The target is a KH domain-containing protein from an Acidimicrobiaceae bacterium, and the sequence here may be just one domain of it. Its binding site is mostly helical, with a hydrophobic patch bordered by basic side chains.

Target sequence: MSDEQDFNTVEPEPTQAINLLTYLGHSMVSANEAVEVEWTRTGNTVKFTVYVPSADMGKVIGKGGRIANAIRTLVRVAGAKDGVETSVEFSEAR

Starting design, a minibinder of 93 residues: SIKKALLNEITSDLKKLLEILMVVAAMKDEEDAKKLKEEIENALEDETLSPEELIDVAAKVLKSLGKKYAGDPVFKIAAEFYKEIMEVKAKLQ

A model of the two together, with the target as the first chain:
């Protein structure tokens, strides 16, 4: 078995943060198949980019950015359980 | 003052908690949840609310959402956050 050289096992995925953000995206966006979550990891920080259809961006951002702020707080809590720091950006899907 | 700074921090945390509870309500496509979401939005827009009034809103929303959504992972996070805020507030007394 050469599993120890598998580069995917060197940096374990931030599973709780991914699962939570995916759950939130699918729960809040009507065309949930258009929601995509991408992430990159640099050291102990994971940067998430959530692609949301233009029509649903208002729901995800919320008045005064309150929904987006709440999502960031939630992902931070989940990220702490994964042992990582997180940031979340929202972008329009095309 | 130090006490004023701590009360401002508690107020900030209560608003974050209400925002999380608004997410829980927004994820539920039910009439009762929609009314709670609106109630939270009104509280967040009212800059005249005291920390005690914000606590009252948060406690009411937690109780109402907890009846149906106690098992929801986002609700559980909100409930834990509420407990942490109340622990900090108790230290001011």
């Amino acid at each position: 078995m050469s599993d120890e050289q598998d580069f995917n096992t060197v940096e374990p995925e931030p599973t709780q943060a991914i699962n939570l953000l995916t759950y939130l995206g699918h729960s809040m966006v009507s065309a949930n198949e258009a929601v995509e979550v991408e992430w990159t990891r640099t050291g102990n920080t994971v940067k998430f980019t959530v692609y949301v259809p233009s029509a649903d961006m208002g729901k995800v951002i919320g008045k005064g950015g309150r929904i987006a702020n709440a999502i960031r707080t939630l992902v931070r809590v989940a990220g702490a359980k994964d042992g990582v720091e997180t940031s979340v950006e929202f972008s329009e899907a095309r | 003052s130090i006490k004023k700074a701590l009360l401002n921090e508690i107020t900030s945390d209560l608003k974050k908690l209400l925002e999380i509870l608004m997410v829980v309500a927004a994820m539920k496509d039910e009439e009762d949840a929609k009314k709670l979401k609106e109630e939270i939005e009104n509280a967040l827009e009212d800059e005249t609310l005291s920390p005690e009034e914000l606590i009252d809103v948060a406690a009411k929303v937690l109780k109402s959402l907890g009846k149906k959504y106690a098992g929801d992972p986002v609700f559980k996070i909100a409930a834990e956050f509420y407990k942490e805020i109340m622990e900090v507030k108790a230290k001011l007394q």

At the start, binder helix 1 lies across target Y23, L24, S27, M28, R66, I67, T73 and L74. Helix 2 meets target K63 and R66, while helix 4 and the loop before it cover target Y23, L74 and V77. Every structure and every effect on binding described here is computed, not measured. Each mutant carries one or more swaps in the binder and is built on, and compared with, the best design so far, called the incumbent.

E19R reverses the charge of a helix 1 glutamate that rests against target R66. The mutant scores far below the starting design. No reliable binding pose emerges, so there are no new contacts to inspect, though repulsion between the new arginine and target R66 is a plausible cause.

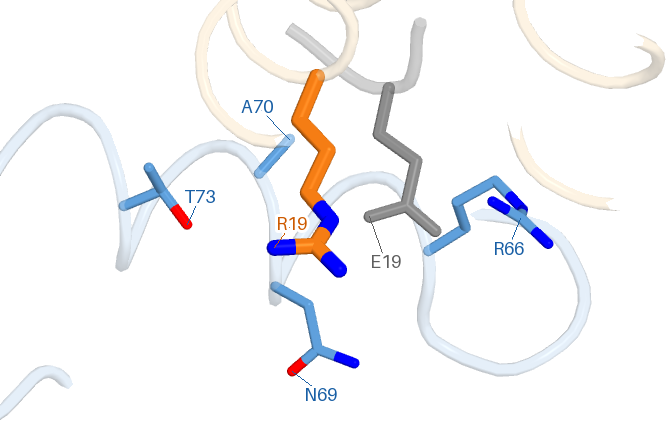
E19R beside target R66, N69, A70 and T73, with the old side chain gray, the new one orange and target residues blue. Throughout, dashed lines are the polar contacts of just the one model drawn; the discussion ignores those that don't recur across predictions.

K28R, L44M and D72L come together. In the binder's loops, K28 grazes target Y23 and D72 hydrogen-bonds to it, while L44 in helix 2 lies against target R66. This combination also scores far below the start. The binder cannot be placed with confidence, and the loss cannot be assigned to any one swap.

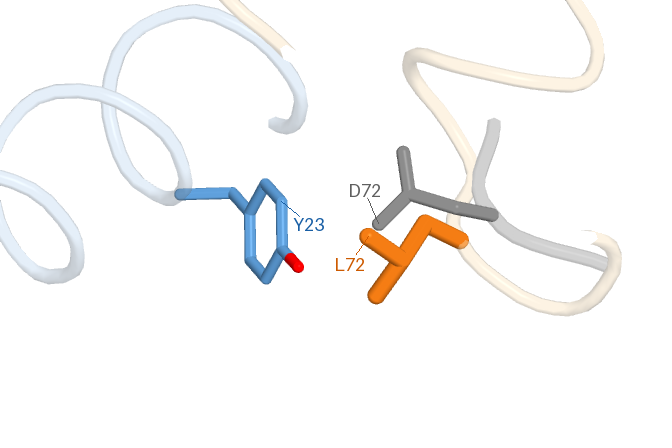
D72L next to target Y23.

E9Q removes the charge from a helix 1 residue with no consistent target contact. It scores above the starting design and becomes the incumbent. The glutamine makes no consistent contact either, so the gain has no direct explanation at this position.

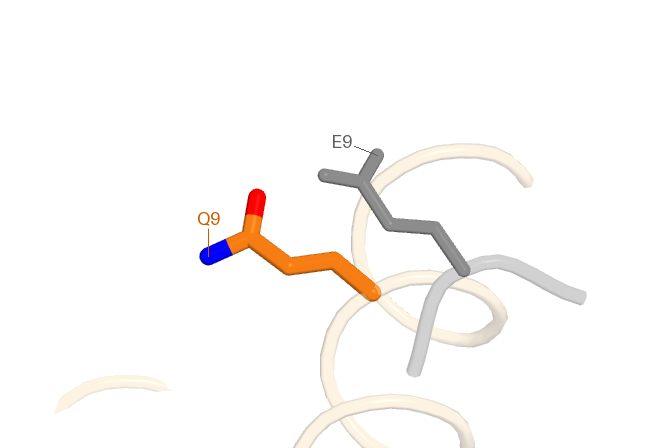
E9Q, with no target residue near enough to draw.

M27R replaces a helix 1 methionine nestled among target Y23, L24, S27 and M28. The result scores below the incumbent. Arginine hydrogen-bonds to target Y23 and S27 and still lies against Y23 and M28, but loses L24. Elsewhere, binder K16 comes close to the like charge of target R76. The new hydrogen bonds probably do not repay the cost of putting a charge in a largely nonpolar pocket.

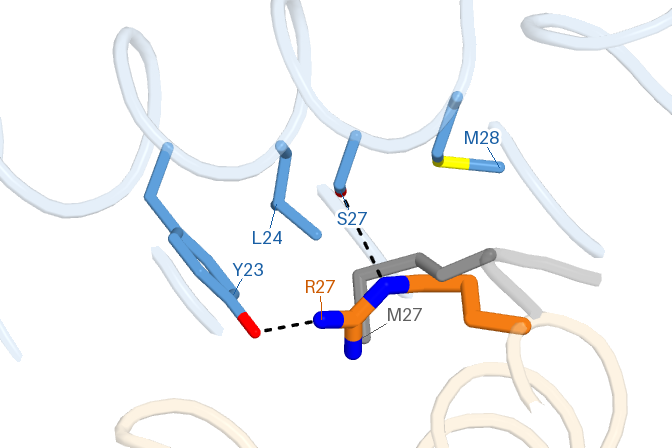
M27R among target Y23, L24, S27 and M28.

M27E puts an acid in place of the same methionine, against target Y23, L24, S27 and M28. It scores far below the incumbent. Of those four partners glutamate keeps only S27, with which it forms a hydrogen bond, and binder D72 stops packing against target Y23. The pocket seems to tolerate neither charge well, and glutamate preserves less nonpolar contact than arginine.

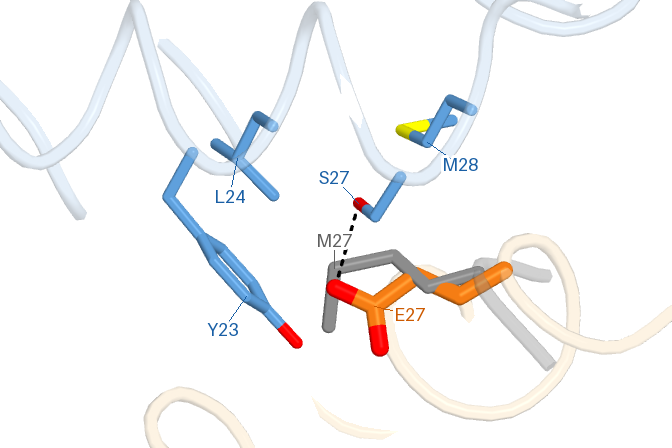
M27E among target Y23, L24, S27 and M28.

K28M changes the loop lysine that brushes target Y23, and the mutant scores below the incumbent. The methionine finds no lasting partner, binder M22 loses target R66, and binder M27 loses target L24 and M28. The lysine may matter indirectly, by helping to seat the end of helix 1.

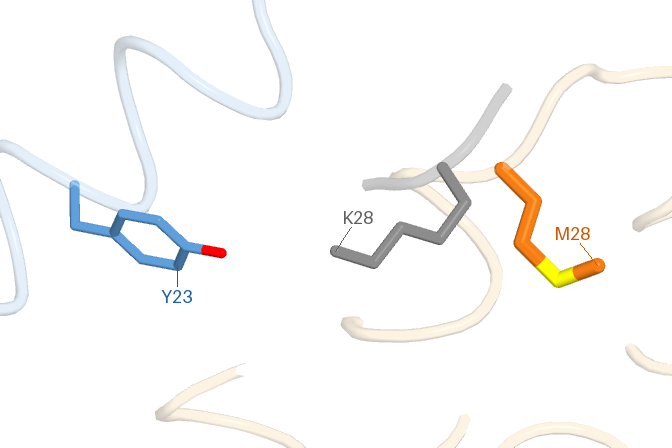
K28M near target Y23.

K28Y, E41W and D72W introduce three aromatic side chains. Binder K28 lightly touches target Y23, E41 in helix 2 skims target K63, and D72 both hydrogen-bonds to target Y23 and leans on it. Together they score far below the incumbent. The prediction settles on no dependable pose. Added bulk at the rim could be responsible, but the three effects cannot be separated.

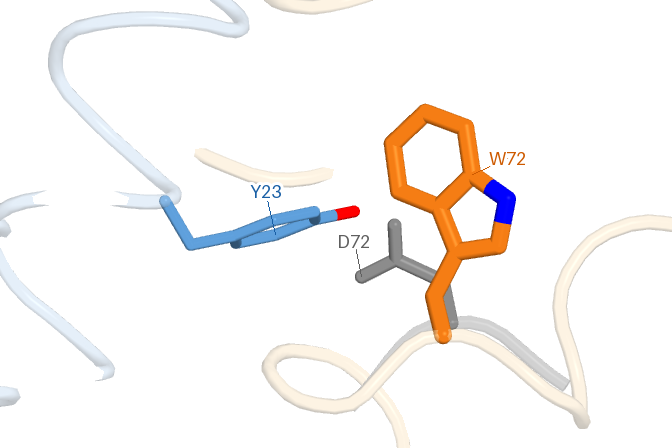
D72W next to target Y23.

M27L offers a branched hydrophobic residue where methionine contacts target Y23, L24, S27 and M28. This mutant scores below the incumbent. Leucine keeps target Y23, S27 and M28 but misses L24, and binder D72 no longer leans on target Y23. Taken with the charged swaps, this suggests that methionine's length and flexibility count as well as its nonpolar character.

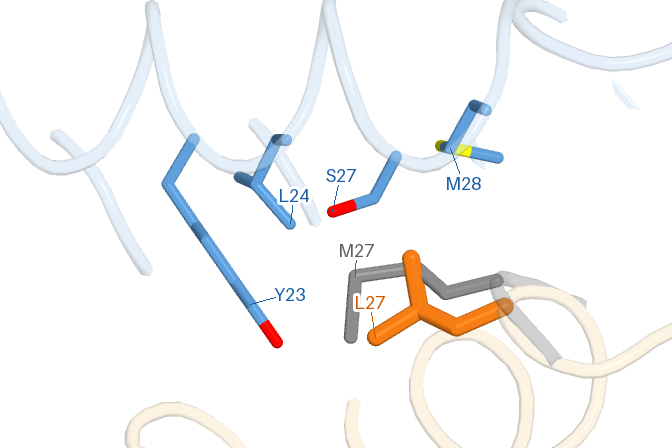
M27L among target Y23, L24, S27 and M28.

E41I exchanges the helix 2 glutamate that just reaches target K63 for a hydrophobic residue. It scores below the incumbent. Isoleucine makes no stable contact with the target. An acid here probably benefits from the nearby basic residues even without close pairing, since electrostatic attraction reaches farther than packing does.

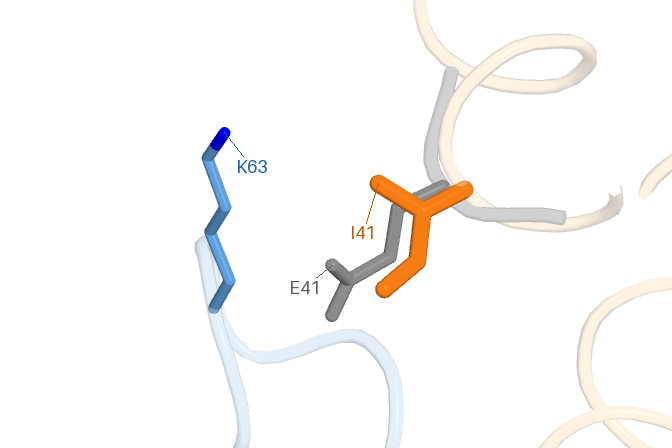
E41I near target K63.

D72E adds one methylene to the loop aspartate that hydrogen-bonds to target Y23 and rests on it. The mutant scores far below the incumbent. Glutamate retains the hydrogen bond but not the packing, and binder M27 loses target M28. The longer acid may disturb the local fit, although these modest changes hardly account for so large a drop.

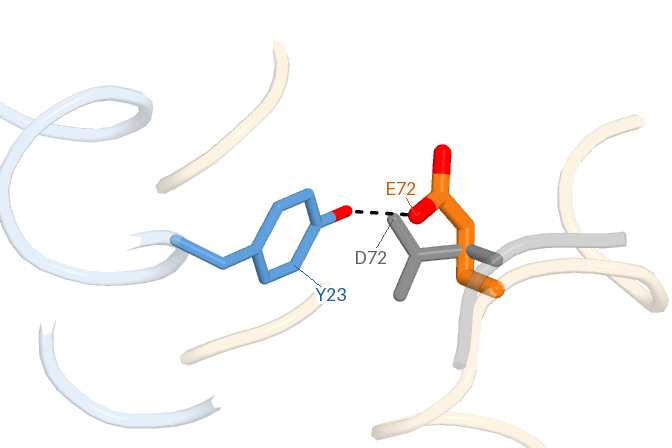
D72E next to target Y23.

E19F, M27E and L62F are combined. In the incumbent, E19 only grazes target R66 and A70, M27 sits among target Y23, L24, S27 and M28, and L62 in helix 3 has no regular target partner. The combination scores below the incumbent. The binder shifts, with F19 against target I67, E27 against target Y23 and hydrogen-bonded to S27, and F62 still unengaged. Binder K16 gains target A70 and T73, and V74 gains target L20, but M22 and V23 lose target I67, and M22 also loses target R66. The rearrangement may explain why the penalty is smaller than for M27E alone.

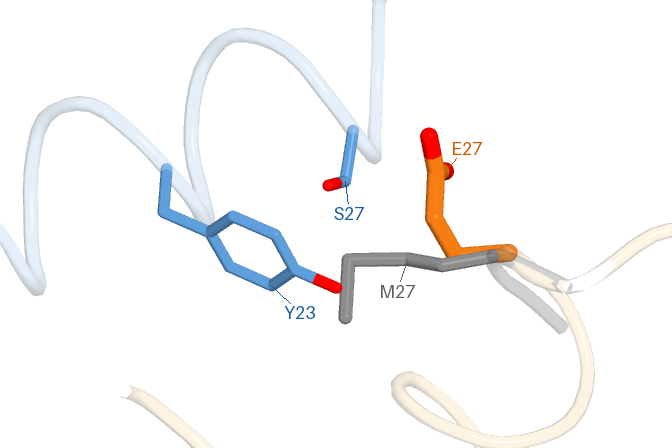
M27E with target Y23 and S27, the old binder laid onto the new pose.

E19T, K28I and L44E alter the binder's light contacts with target R66 and A70, its light contact with target Y23, and its packing against target R66, respectively. This mutant scores far below the incumbent. T19 rests on target A70, I28 has no settled partner, and E44 forms a salt bridge with target R66. Meanwhile, binder M22 loses target R66 and binder E45 loses its bridge to target K63. The new ion pair may come at the expense of existing contacts, but no single swap can be blamed.

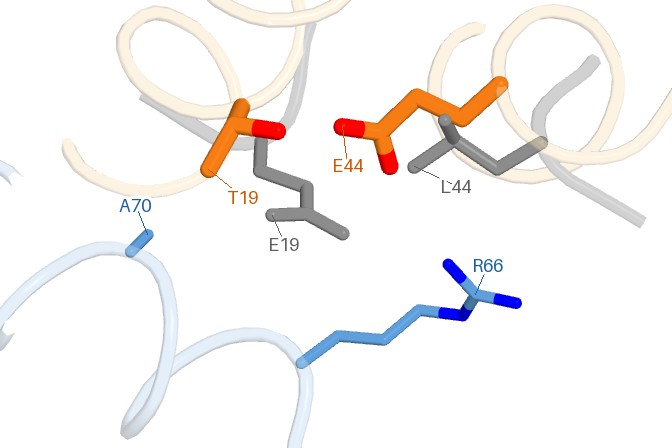
E19T and L44E with target R66 and A70.

I77V trims a carbon from the helix 4 isoleucine that lies on target L74. The shorter version scores below the incumbent. Valine still meets target L74, so the partner is unchanged, and the likely cost is less complete filling of the hydrophobic interface.

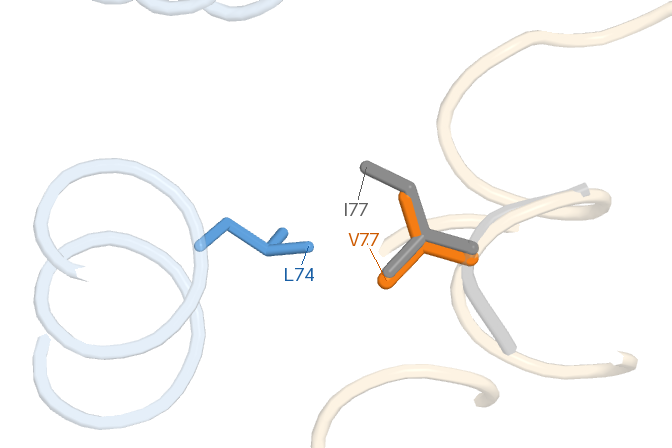
I77V against target L74.

A26M, S64K and F81Y arrive together. A26 in helix 1 sits just within reach of target M28, K59 and I67, while S64 in helix 3 and F81 in helix 4 have no persistent target contact. The mutant scores above the incumbent, and all three swaps are carried forward with E9Q. M26 now packs against all three of those target residues, although binder M27 gives up target M28. K64 and Y81 remain out of steady contact. Filling the space left by alanine is the likeliest benefit, but this mutant does not isolate it.

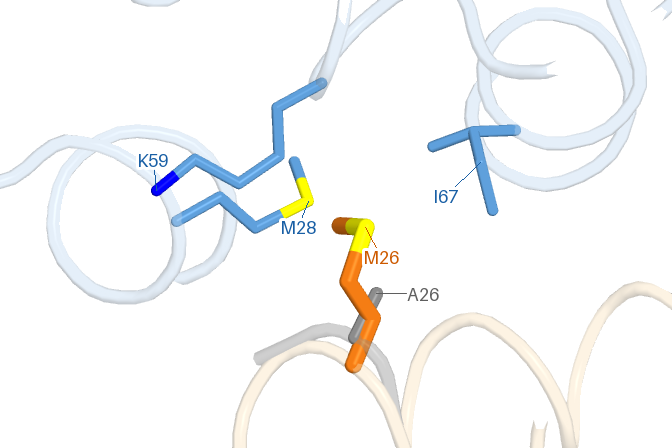
A26M among target M28, K59 and I67.

D72K reverses the charge of the aspartate that is hydrogen-bonded to and packed against target Y23. It scores about level with the incumbent and is not kept. Lysine only brushes the tyrosine. Binder V23 trades target I67 for L74, M22 loses target R66, and P73 loses target Y23. The hydrogen bond thus appears dispensable in this background, and the contacts do not explain why lysine is tolerated when glutamate, on an earlier incumbent, is not.

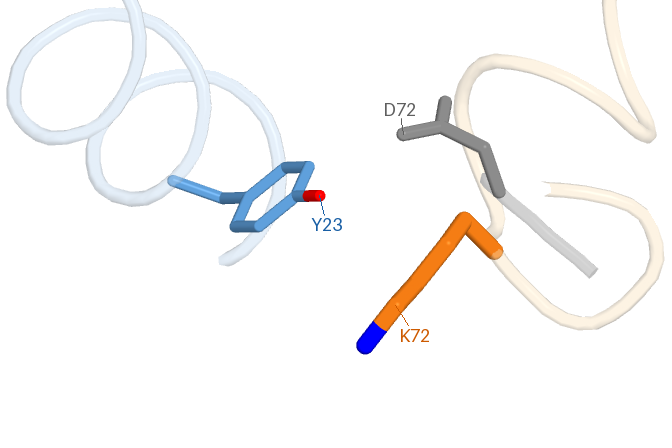
D72K next to target Y23.

M26D puts a short acid where methionine packs against target M28, K59 and I67. The design scores below the incumbent. Aspartate makes only glancing contact with target M28 and K59 and loses I67. Despite the neighbouring lysine, this position seems to favor nonpolar reach over an opposite charge, which supports a role for M26 in the earlier gain.

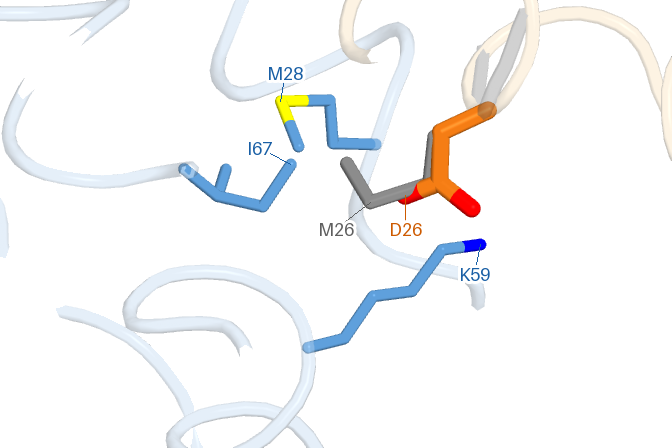
M26D among target M28, K59 and I67.

E45D shortens the helix 2 glutamate that forms a salt bridge with target K63. Scoring above the incumbent, this mutant takes its place. Aspartate bridges to both target K63 and R66, and binder E41 gains a salt bridge to R66 as well. The shorter side chain probably lets the two acids fit the basic edge more closely.

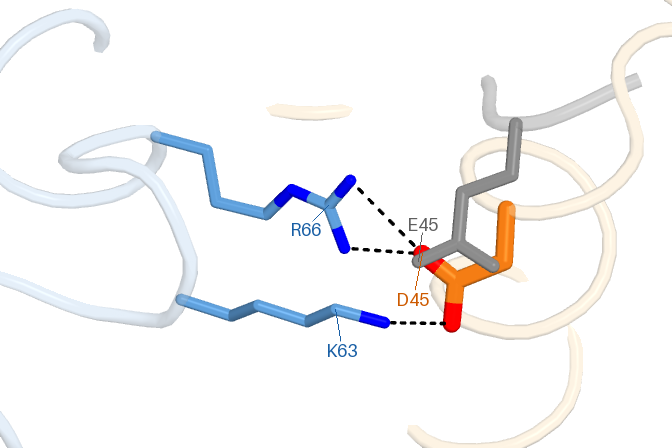
E45D with target K63 and R66.

E84Q neutralizes a helix 4 glutamate that has no sustained contact with the target. It scores about the same as the incumbent, which stays. Glutamine is likewise unengaged, while binder M27 picks up target L24 and binder I20 loses target A70. These changes may cancel or simply matter little.

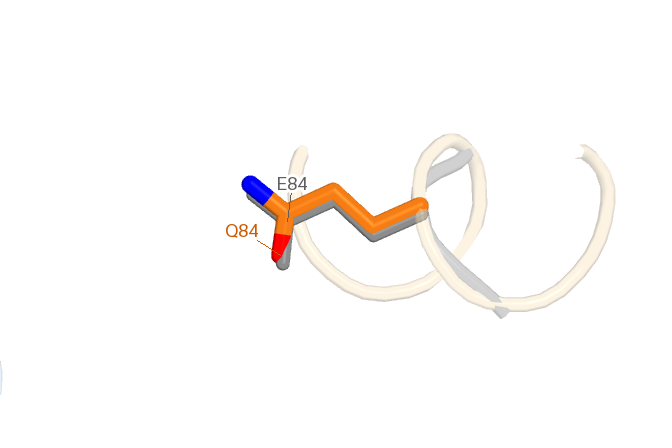
E84Q, with no target residue close enough to show.

E19F, I20W and P73Y place aromatic rings at three interface positions. In helix 1, E19 lies against target R66 and I20 against target A70, T73 and L74, while P73 in helix 4 rests on target Y23. The mutant scores far below the incumbent. It yields no trustworthy pose. Crowding of an already packed surface is a reasonable guess, with each swap's share unknown.

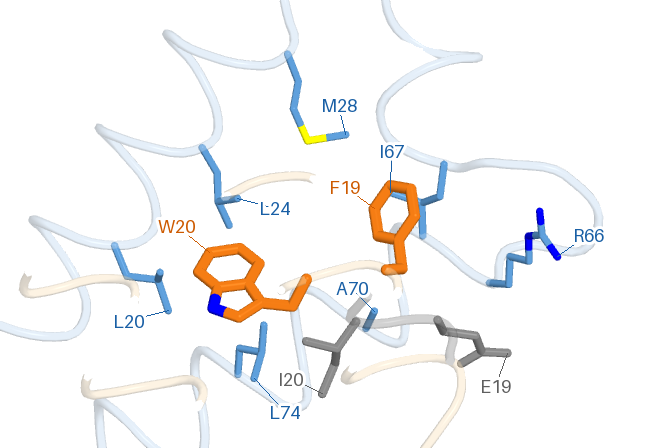
I20W and E19F with target L20, L24, M28, R66, I67, A70 and L74.

The best design overall carries E9Q, A26M, E45D, S64K and F81Y. It scores far above the start, and its interface is predicted with confidence.

Final sequence: SIKKALLNQITSDLKKLLEILMVVAMMKDEEDAKKLKEEIENALDDETLSPEELIDVAAKVLKKLGKKYAGDPVFKIAAEYYKEIMEVKAKLQ

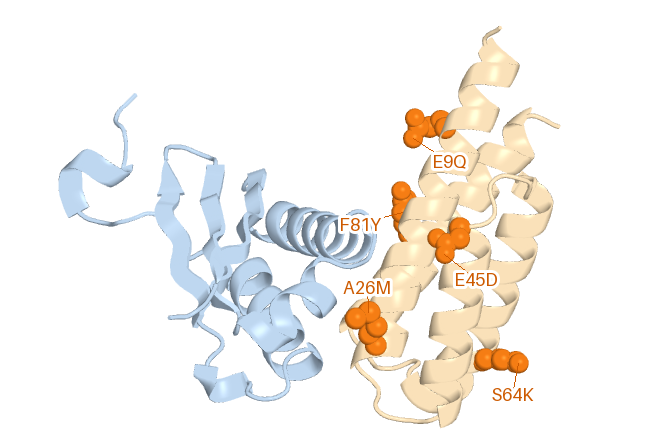
The final complex, with the target pale blue, the binder pale orange and side chains that differ from the start as orange spheres.

Against this target, the predictions favor a hydrophobic binder face with an acidic flank. Helix 1 carries the centre, with I20 on target A70, T73 and L74, M22 on target R66 and I67, and V23 on target I67. Long, flexible, nonpolar side chains are preferred at binder positions 26 and 27, where one methionine reaches target M28, K59 and I67 and the other meets target Y23 and S27. In helix 4, P73, V74 and I77 cover target Y23, L74 and V77, with isoleucine favored over valine at binder position 77. In helix 2, glutamate at 41 and aspartate at 45 complement target K63 and R66, while L44 lies against that arginine. In the binder's loops, the predictions support lysine at 28 and aspartate at 72, where lysine is also tolerated.

The swaps to avoid are a charge or leucine at binder position 27, aspartate at 26, arginine at 19, methionine at 28, isoleucine at 41 and glutamate at 72. Several large aromatics added to the interface at once are also disfavored. A new hydrogen bond or salt bridge is no guarantee of better predicted binding, especially when existing packing is lost along the way.